Client: Which surface of bacterial steroid delta-isomerase does this antibody Fv cover?

The target sequence is: MTSEALMKQQMQAYIDGFNRSDAQAIADLYADDATVEDPVGAPLRVGKAAIAEFYRASIATGAKLKLAAPIRGSHGNCAAMAFDVELNMPEGRALIHVIDVMSFDEAGRFTSMKAYWGPGDMLLGGQR

The starting antibody is: VH: QITLKESGPTLVKPTQTLTLTCTVSGFDMFFLVVHWIRQPPGKALEWLGVILFGDHTFYNAAFMSRLTITKDNSKNQVVLTMNNMDPVDTATYYCARFDGKKRGFAYWGQGTLVTVSS VL: DIQMTQSPSSLSASVGDRVTITCKASQDISNYLAWYQQKPGKAPKLLIYDASNRQTGVPDRFSGSGYGTDFTFTISSLQPEDIATYFCQQTDSFPKTFGQGTKLEIK

Predicted complex (target, then binder):
Amino acid sequence: MTSEALMKQQMQAYIDGFNRSDAQAIADLYADDATVEDPVGAPLRVGKAAIAEFYRASIATGAKLKLAAPIRGSHGNCAAMAFDVELNMPEGRALIHVIDVMSFDEAGRFTSMKAYWGPGDMLLGGQR
Amino acid sequence: QITLKESGPTLVKPTQTLTLTCTVSGFDMFFLVVHWIRQPPGKALEWLGVILFGDHTFYNAAFMSRLTITKDNSKNQVVLTMNNMDPVDTATYYCARFDGKKRGFAYWGQGTLVTVSS
Amino acid sequence: DIQMTQSPSSLSASVGDRVTITCKASQDISNYLAWYQQKPGKAPKLLIYDASNRQTGVPDRFSGSGYGTDFTFTISSLQPEDIATYFCQQTDSFPKTFGQGTKLEIK
């Protein structure tokens, strides 16, 4: 059973990796056969190679993440976090309100990630 | 290498619906942002709209009542649909996108001529 | 919508000449301006982004400057292959809007 403290540490490492634009550090948080569903309803990405490619592409958007609340543990092997994604796309600025839910193995690696955000959670702004 | 290709030349009668397809290679379709732009003969380019990741769309107000842009991620395609075509809509239609963070259309399809006449 | 006013509408010059084209935005667009070259029957080609940055592969005879509302595009020494129409475009706001173009011809 992965400790709550380790789960929260790994969730924070996800945020920190994104914010320093380190796709490999994010991918290294995952188990080799893990899955990513981001957003929930999009095609599932399976295995570390597909997950690393997803995070390389995601970082290329210039995404920065800011926690909206303290990271939540559980009575099991899952944790969740609410955060905002700030995108400074060359086409324009956007903000996405996201909840991620991760499951963990006994080593504290992510075995699954589900990101909850729908079209209404994406807010468009002007270029500046 | 990112490439964009519009469907071939199209003859359309007034009041009919135009459907154009932009086939994209060399980029992750989820994160793909594609714009549609047209150029009437001898006139300035006109921006029609954009589809962002998450399938969020933004349309030029002048066209938004007739215009739909969608993605088919399984086919690597972005689809333009424009209803109720009129001879003034005769133009070369392009799909285009920026290069990373550079604020300019670095990638264009070759363009497809759409002629609207009886 | 931001109107882009471009001048002149046409221009004739000799090989080796310095060519200057201007573009004025109807409101402050910071440096969010691009310049394109378009040859007959072809898609536009991005030359300059963010008012002054050359796109990869664009010769250094092409340059741009300006900030706010007034922008300038320059070809320092005109070459025969530079015959084209040149457009500015604001990237600041939706809808993205283009200038009417400047047709450049060689004498």

Consultant: It covers a largely hydrophobic patch, a loop carrying Pro90 and Glu91, and the tail ending in Arg128. The heavy chain supplies most of the packing, while the light chain reaches the tail's tip. Numbering is sequential along each chain, without an antibody scheme. All structures are computer models, and the binding effects are calculated from them rather than measured.

Client: How does the first trial fare, with heavy-chain Lys102Thr and light-chain Tyr32Trp and Asp92Met?

Consultant: The combination is predicted to be harmful. In the starting design, light-chain Tyr32 in CDR-L1 rests against target Arg128, and Asp92 in CDR-L3 forms a salt bridge with it. Heavy-chain Lys102 has no stable partner. Methionine cannot keep that charge pairing, which may matter, but the variant has no reliable placement and no single replacement can be blamed.

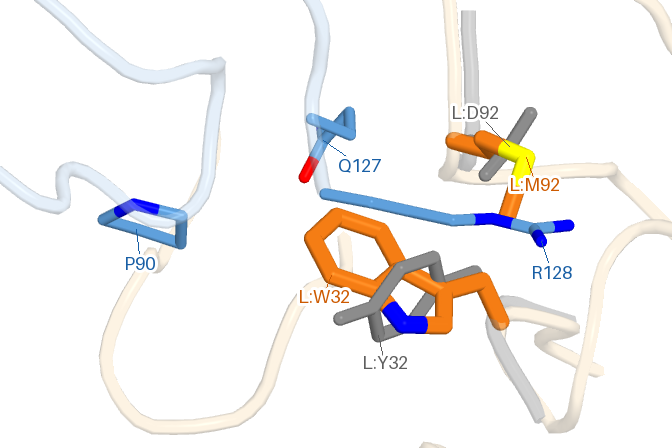
Light-chain Tyr32Trp and Asp92Met are overlaid on the earlier pose, with old side chains gray, new ones orange, and target Pro90, Gln127 and Arg128 blue. Here and below, any dashes link polar atoms that lie close in one sampled model; some don't hold up in repeat predictions, and the text doesn't count them.

Client: What about heavy-chain Gly100Asp with light-chain Tyr32Leu and Thr91Arg?

Consultant: The calculation strongly disfavors them. Heavy-chain Gly100 in CDR-H3 originally grazes target Pro90, while light-chain Thr91 makes no lasting contact. Adding two charges and removing the ring beside target Arg128 could each be costly, though the new binding geometry is too uncertain to tell.

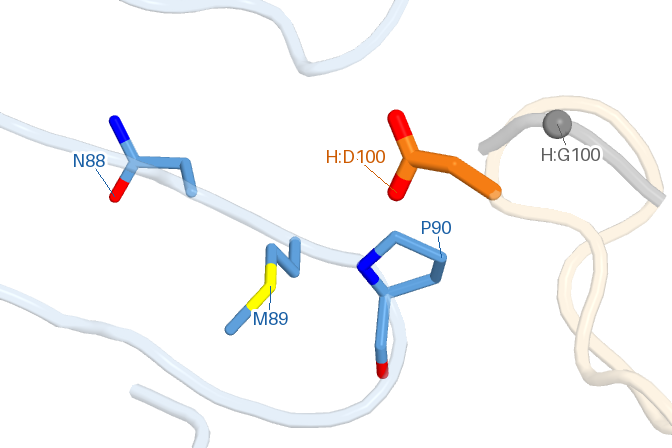
Heavy-chain Gly100Asp is overlaid on the earlier pose near target Asn88, Met89 and Pro90.

Client: And light-chain Tyr32Ser alone?

Consultant: The modelled interaction gets weaker. No dependable pose emerges, but serine is probably too small to replace tyrosine's packing against target Arg128 in this design.

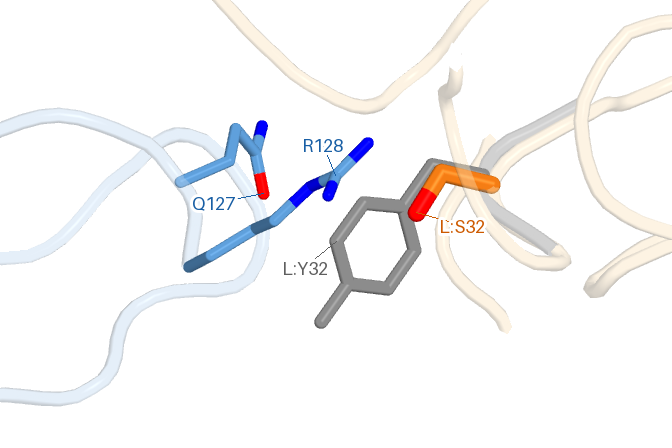
Light-chain Tyr32Ser is superimposed on the earlier pose beside target Gln127 and Arg128.

Client: What happens with heavy-chain Phe30Tyr and Phe53Arg plus light-chain Asp92Gly?

Consultant: This trial is predicted to be very harmful, so the starting design remains the current lead. There, heavy-chain Phe30 in CDR-H1 lies against target Pro39 and Trp117, and heavy-chain Phe53 in CDR-H2 nestles among target Leu87, Met89, Ile96 and Met122. Charged arginine seems poorly suited to that oily cluster, and glycine cannot form the light chain's salt bridge. The variant's own contacts are unresolved.

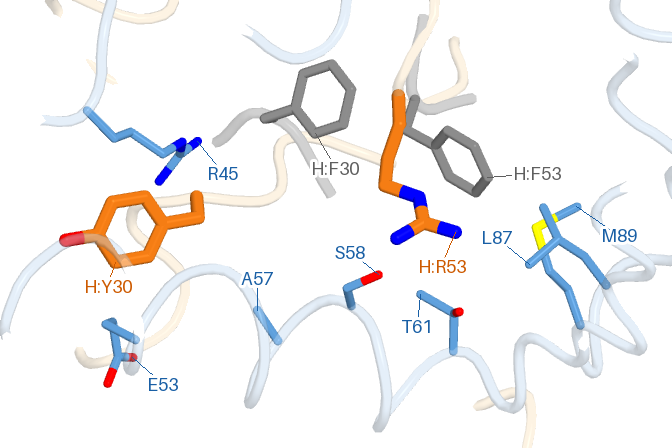
Heavy-chain Phe53Arg and Phe30Tyr are overlaid on the earlier pose, with target residues including Arg45, Ala57, Leu87 and Met89.

Client: How about heavy-chain His56Lys and Phe98Pro with light-chain Tyr32Arg?

Consultant: The calculation favors this set, and all three enter the current lead. At heavy-chain position 56 in CDR-H2, histidine's packing against target Met122 and Leu124 gives way to a hydrogen bond from lysine to the Met122 backbone. Heavy-chain Pro98 in CDR-H3 keeps phenylalanine's contact with target Pro90 but loses Glu91. Light-chain Arg32 gives up the packing on target Arg128. Lysine's long reach to the backbone may offset those losses, but the trial does not isolate it.

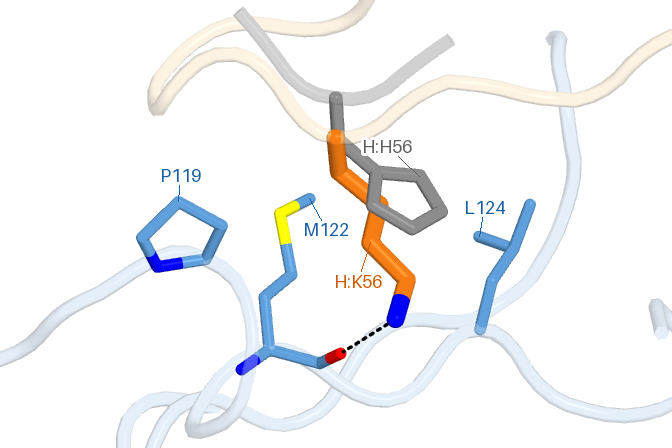
Heavy-chain His56Lys is shown with target Pro119, Met122 and Leu124.

Client: What does heavy-chain Lys102Phe do?

Consultant: It makes the modelled interaction much weaker. This CDR-H3 lysine only brushes target Pro90, and the variant cannot be placed reliably, so the contacts do not explain the loss.

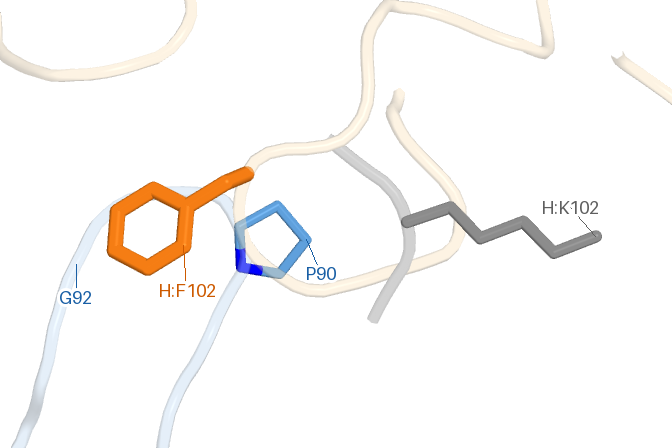
Heavy-chain Lys102Phe is laid over the earlier pose near target Pro90 and Gly92.

Client: And heavy-chain Phe31Val, Gly54Ser and Lys56Asn together?

Consultant: They are strongly disfavored by the calculation. Heavy-chain Phe31 in CDR-H1 covers target Phe54, Ala57, Ser58 and Thr61 along a helix, while heavy-chain Gly54 skims target Trp117 and Pro119. Valine may cover too little of the helix, and asparagine may fall short of the target Met122 backbone. Without a trustworthy pose, both remain inferences.

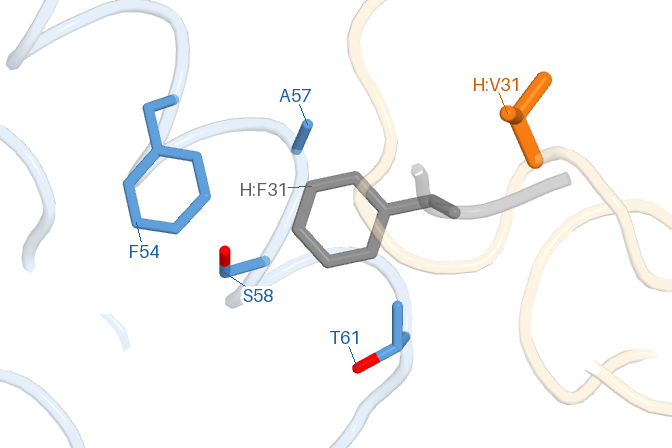
Heavy-chain Phe31Val appears with target Phe54, Ala57, Ser58 and Thr61.

Client: What comes of light-chain Lys96Tyr, in CDR-L3?

Consultant: It is predicted to be helpful and joins the current lead. Lysine makes only glancing contact with target Pro90 and Glu91, and tyrosine does likewise while also brushing Gln127. The neutral ring may fill this space better, but such faint contacts explain little.

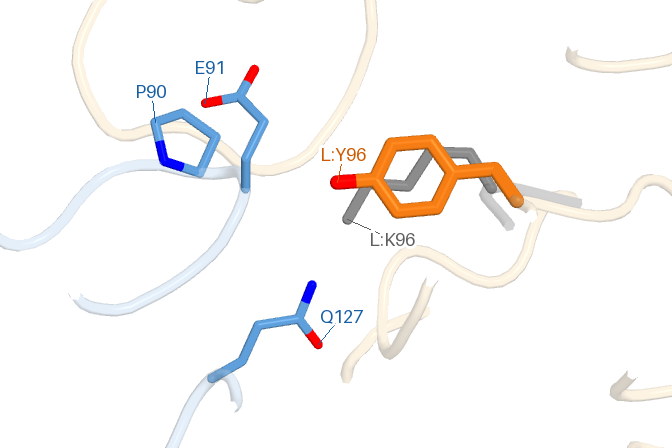
Light-chain Lys96Tyr is drawn with target Pro90, Glu91 and Gln127.

Client: How do heavy-chain Phe30Asp, Phe53Tyr and Phe58Asp compare?

Consultant: The modelled interaction gets far weaker. In the current lead, these rings meet target Pro39 and Trp117, Leu87 and Met89, and Leu124, respectively. The variant has no convincing pose, but small, charged aspartates would be poor partners for such nonpolar surfaces. The effect of tyrosine's added hydroxyl cannot be separated from theirs.

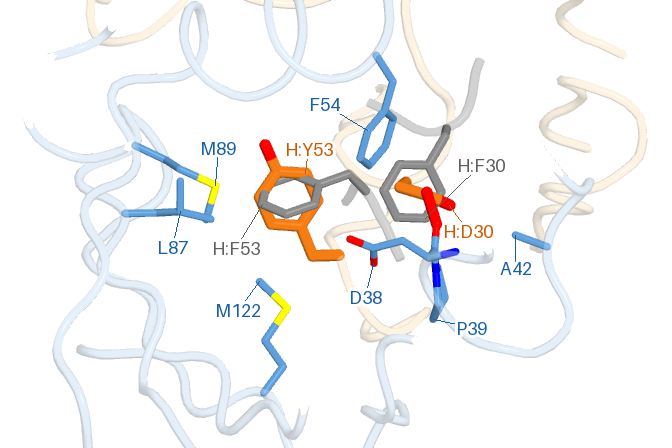
Heavy-chain Phe53Tyr and Phe30Asp appear with target residues including Pro39, Phe54, Leu87 and Met89.

Client: What about light-chain Asp92Ala?

Consultant: It is predicted to be very harmful. Aspartate makes a salt bridge with target Arg128, and its backbone hydrogen-bonds to Gln127; alanine keeps neither. The antibody also shifts: heavy-chain Pro98 gains contact with target Glu91, but heavy-chain Phe31 loses target Phe54, Ala57 and Ser58. This suggests that the hold on the tail helps orient the whole interface.

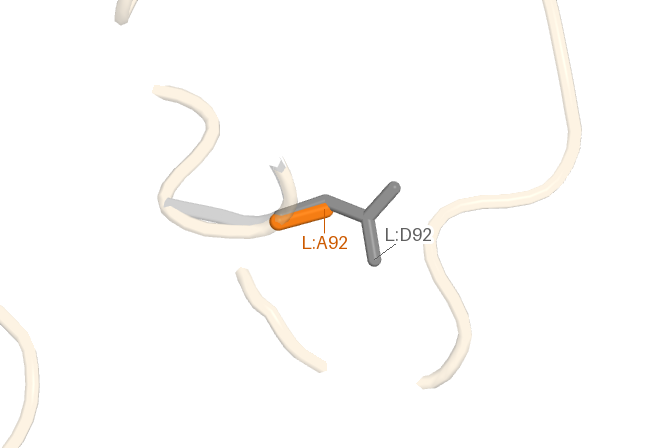
Light-chain Asp92Ala is shown with the earlier binder laid onto the new pose.

Client: And heavy-chain Arg103Trp, in CDR-H3?

Consultant: The calculation disfavors it by a wide margin. Arginine lies against target Pro90, and a rigid, bulky indole may not fit where that flexible chain does. Where tryptophan would sit is uncertain.

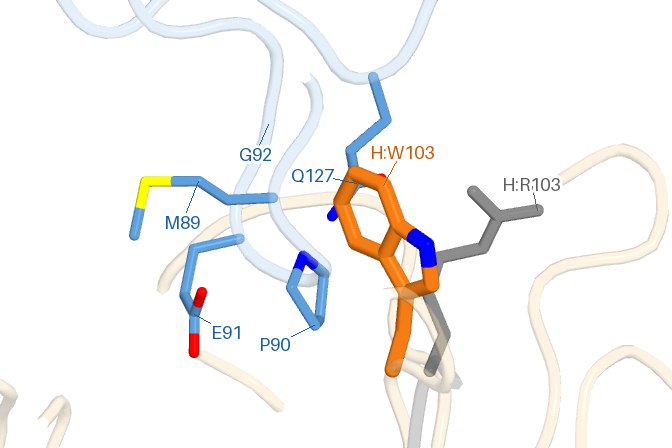
Heavy-chain Arg103Trp is overlaid on the earlier pose near target Met89, Pro90, Glu91, Gly92 and Gln127.

Client: How does heavy-chain Leu52Tyr fare?

Consultant: A much weaker modelled interaction results. This CDR-H2 leucine contacts target Glu91 and Met122. Tyrosine keeps both and adds Met89 and Leu124, so touching more residues is no guarantee of improvement. The contacts alone give no reason, though the site may need leucine's particular nonpolar shape.

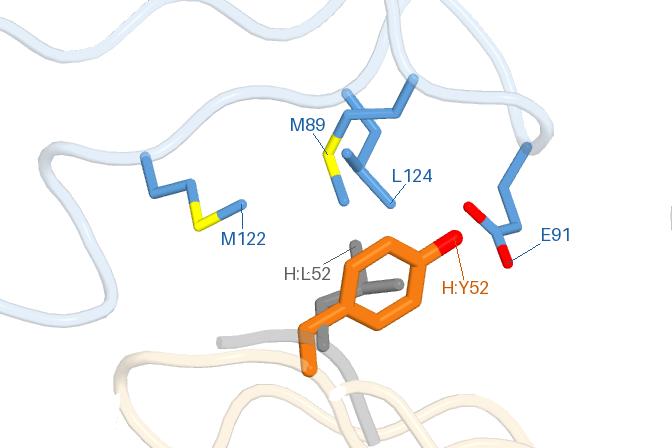
Heavy-chain Leu52Tyr is shown among target Met89, Glu91, Met122 and Leu124.

Client: What happens with light-chain Arg32Thr?

Consultant: The modelled interaction gets stronger, and threonine is carried into the current lead. In the preceding design, arginine rests against target Gln127 and hydrogen-bonds to its backbone, but sits near the similarly positive Arg128. Threonine has no persistent target contact, while heavy-chain Phe53 gains packing against target Trp117. Relief of charge repulsion plausibly outweighs the lost bond. Smallness alone is an unlikely reason, since serine fares worse than tyrosine in the starting design.

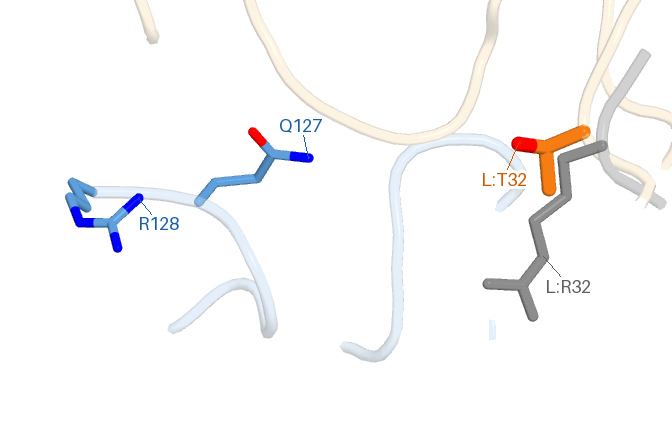
Light-chain Arg32Thr appears beside target Gln127 and Arg128.

Client: What about light-chain Phe94Arg?

Consultant: That replacement is heavily disfavored by the calculation. This CDR-L3 phenylalanine presses against target Glu91, Leu124 and Gln127, and its backbone hydrogen-bonds to Gln127. Arginine merely grazes those residues and Arg128, forming no salt bridge with Glu91. The site appears to reward a broad, neutral ring over a positive charge.

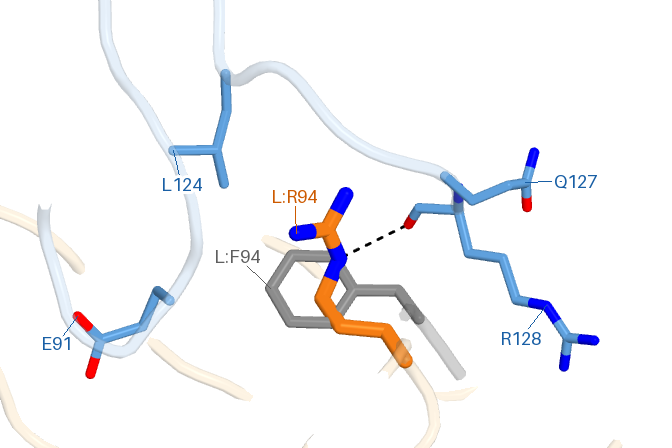
Light-chain Phe94Arg is drawn with target Glu91, Leu124, Gln127 and Arg128.

Client: And heavy-chain Leu52Gln?

Consultant: It is predicted to be very harmful. Leucine's packing against target Glu91 and Met122 gives way to an uncertain arrangement. Glutamine is similar in size but polar, so together with the tyrosine result, this suggests a preference for a compact hydrophobic side chain.

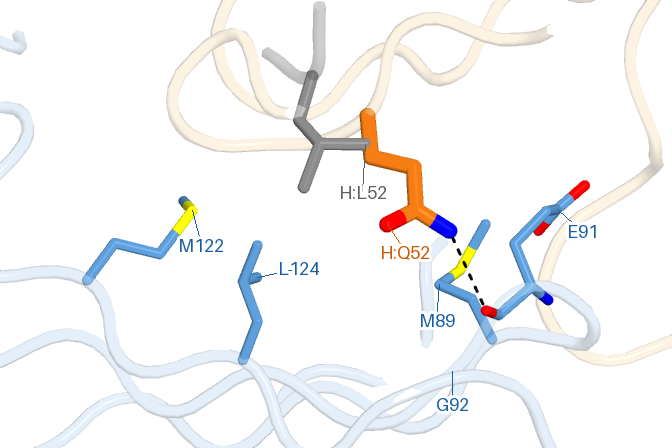
Heavy-chain Leu52Gln is shown with target Met89, Glu91, Gly92, Met122 and Leu124.

Client: Which design ranks best overall?

Consultant: The one carrying heavy-chain His56Lys and Phe98Pro with light-chain Tyr32Thr and Lys96Tyr. The calculation greatly favors it over the start, and its interface is modelled with confidence.

Its sequence is: VH: QITLKESGPTLVKPTQTLTLTCTVSGFDMFFLVVHWIRQPPGKALEWLGVILFGDKTFYNAAFMSRLTITKDNSKNQVVLTMNNMDPVDTATYYCARPDGKKRGFAYWGQGTLVTVSS VL: DIQMTQSPSSLSASVGDRVTITCKASQDISNTLAWYQQKPGKAPKLLIYDASNRQTGVPDRFSGSGYGTDFTFTISSLQPEDIATYFCQQTDSFPYTFGQGTKLEIK

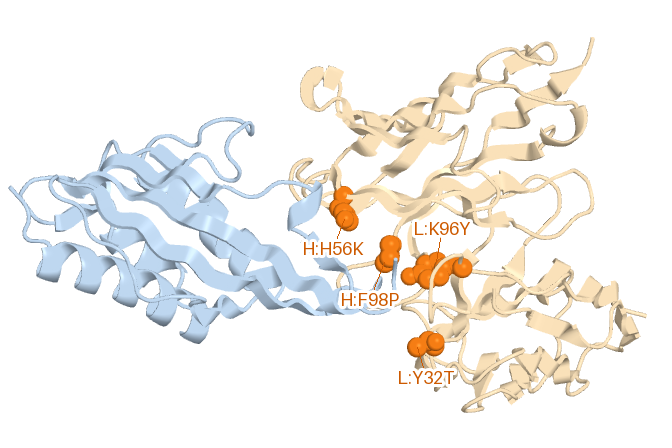
The whole final complex shows the target pale blue, the binder pale orange, and side chains that differ from the start as orange spheres.

Client: So what does this target want from a binder?

Consultant: The predictions favor aromatic cover for its hydrophobic surface: heavy-chain Phe30 on target Pro39, Phe54 and Trp117, heavy-chain Phe31 along the helix, heavy-chain Phe53 in the cluster around target Met89, and heavy-chain Phe58 and light-chain Phe94 on target Leu124. Of these, only Phe94 is tested alone.

Around target Pro90 and Glu91, they favor compact, nonpolar Leu52 and flexible Lys102 and Arg103 on the heavy chain, plus light-chain Tyr96. Heavy-chain Pro98 adds packing there, and heavy-chain His35 hydrogen-bonds to Glu91. Heavy-chain Lys56 reaches the backbone of target Pro119 and Met122.

Near the tail, they favor neutral threonine over arginine at light-chain position 32, and keeping light-chain Asp92, although its salt bridge is not among the final model's contacts. They argue against trading the interface rings for charged or small residues, making heavy-chain position 52 polar, or putting bulky aromatics at heavy-chain positions 52, 102 and 103.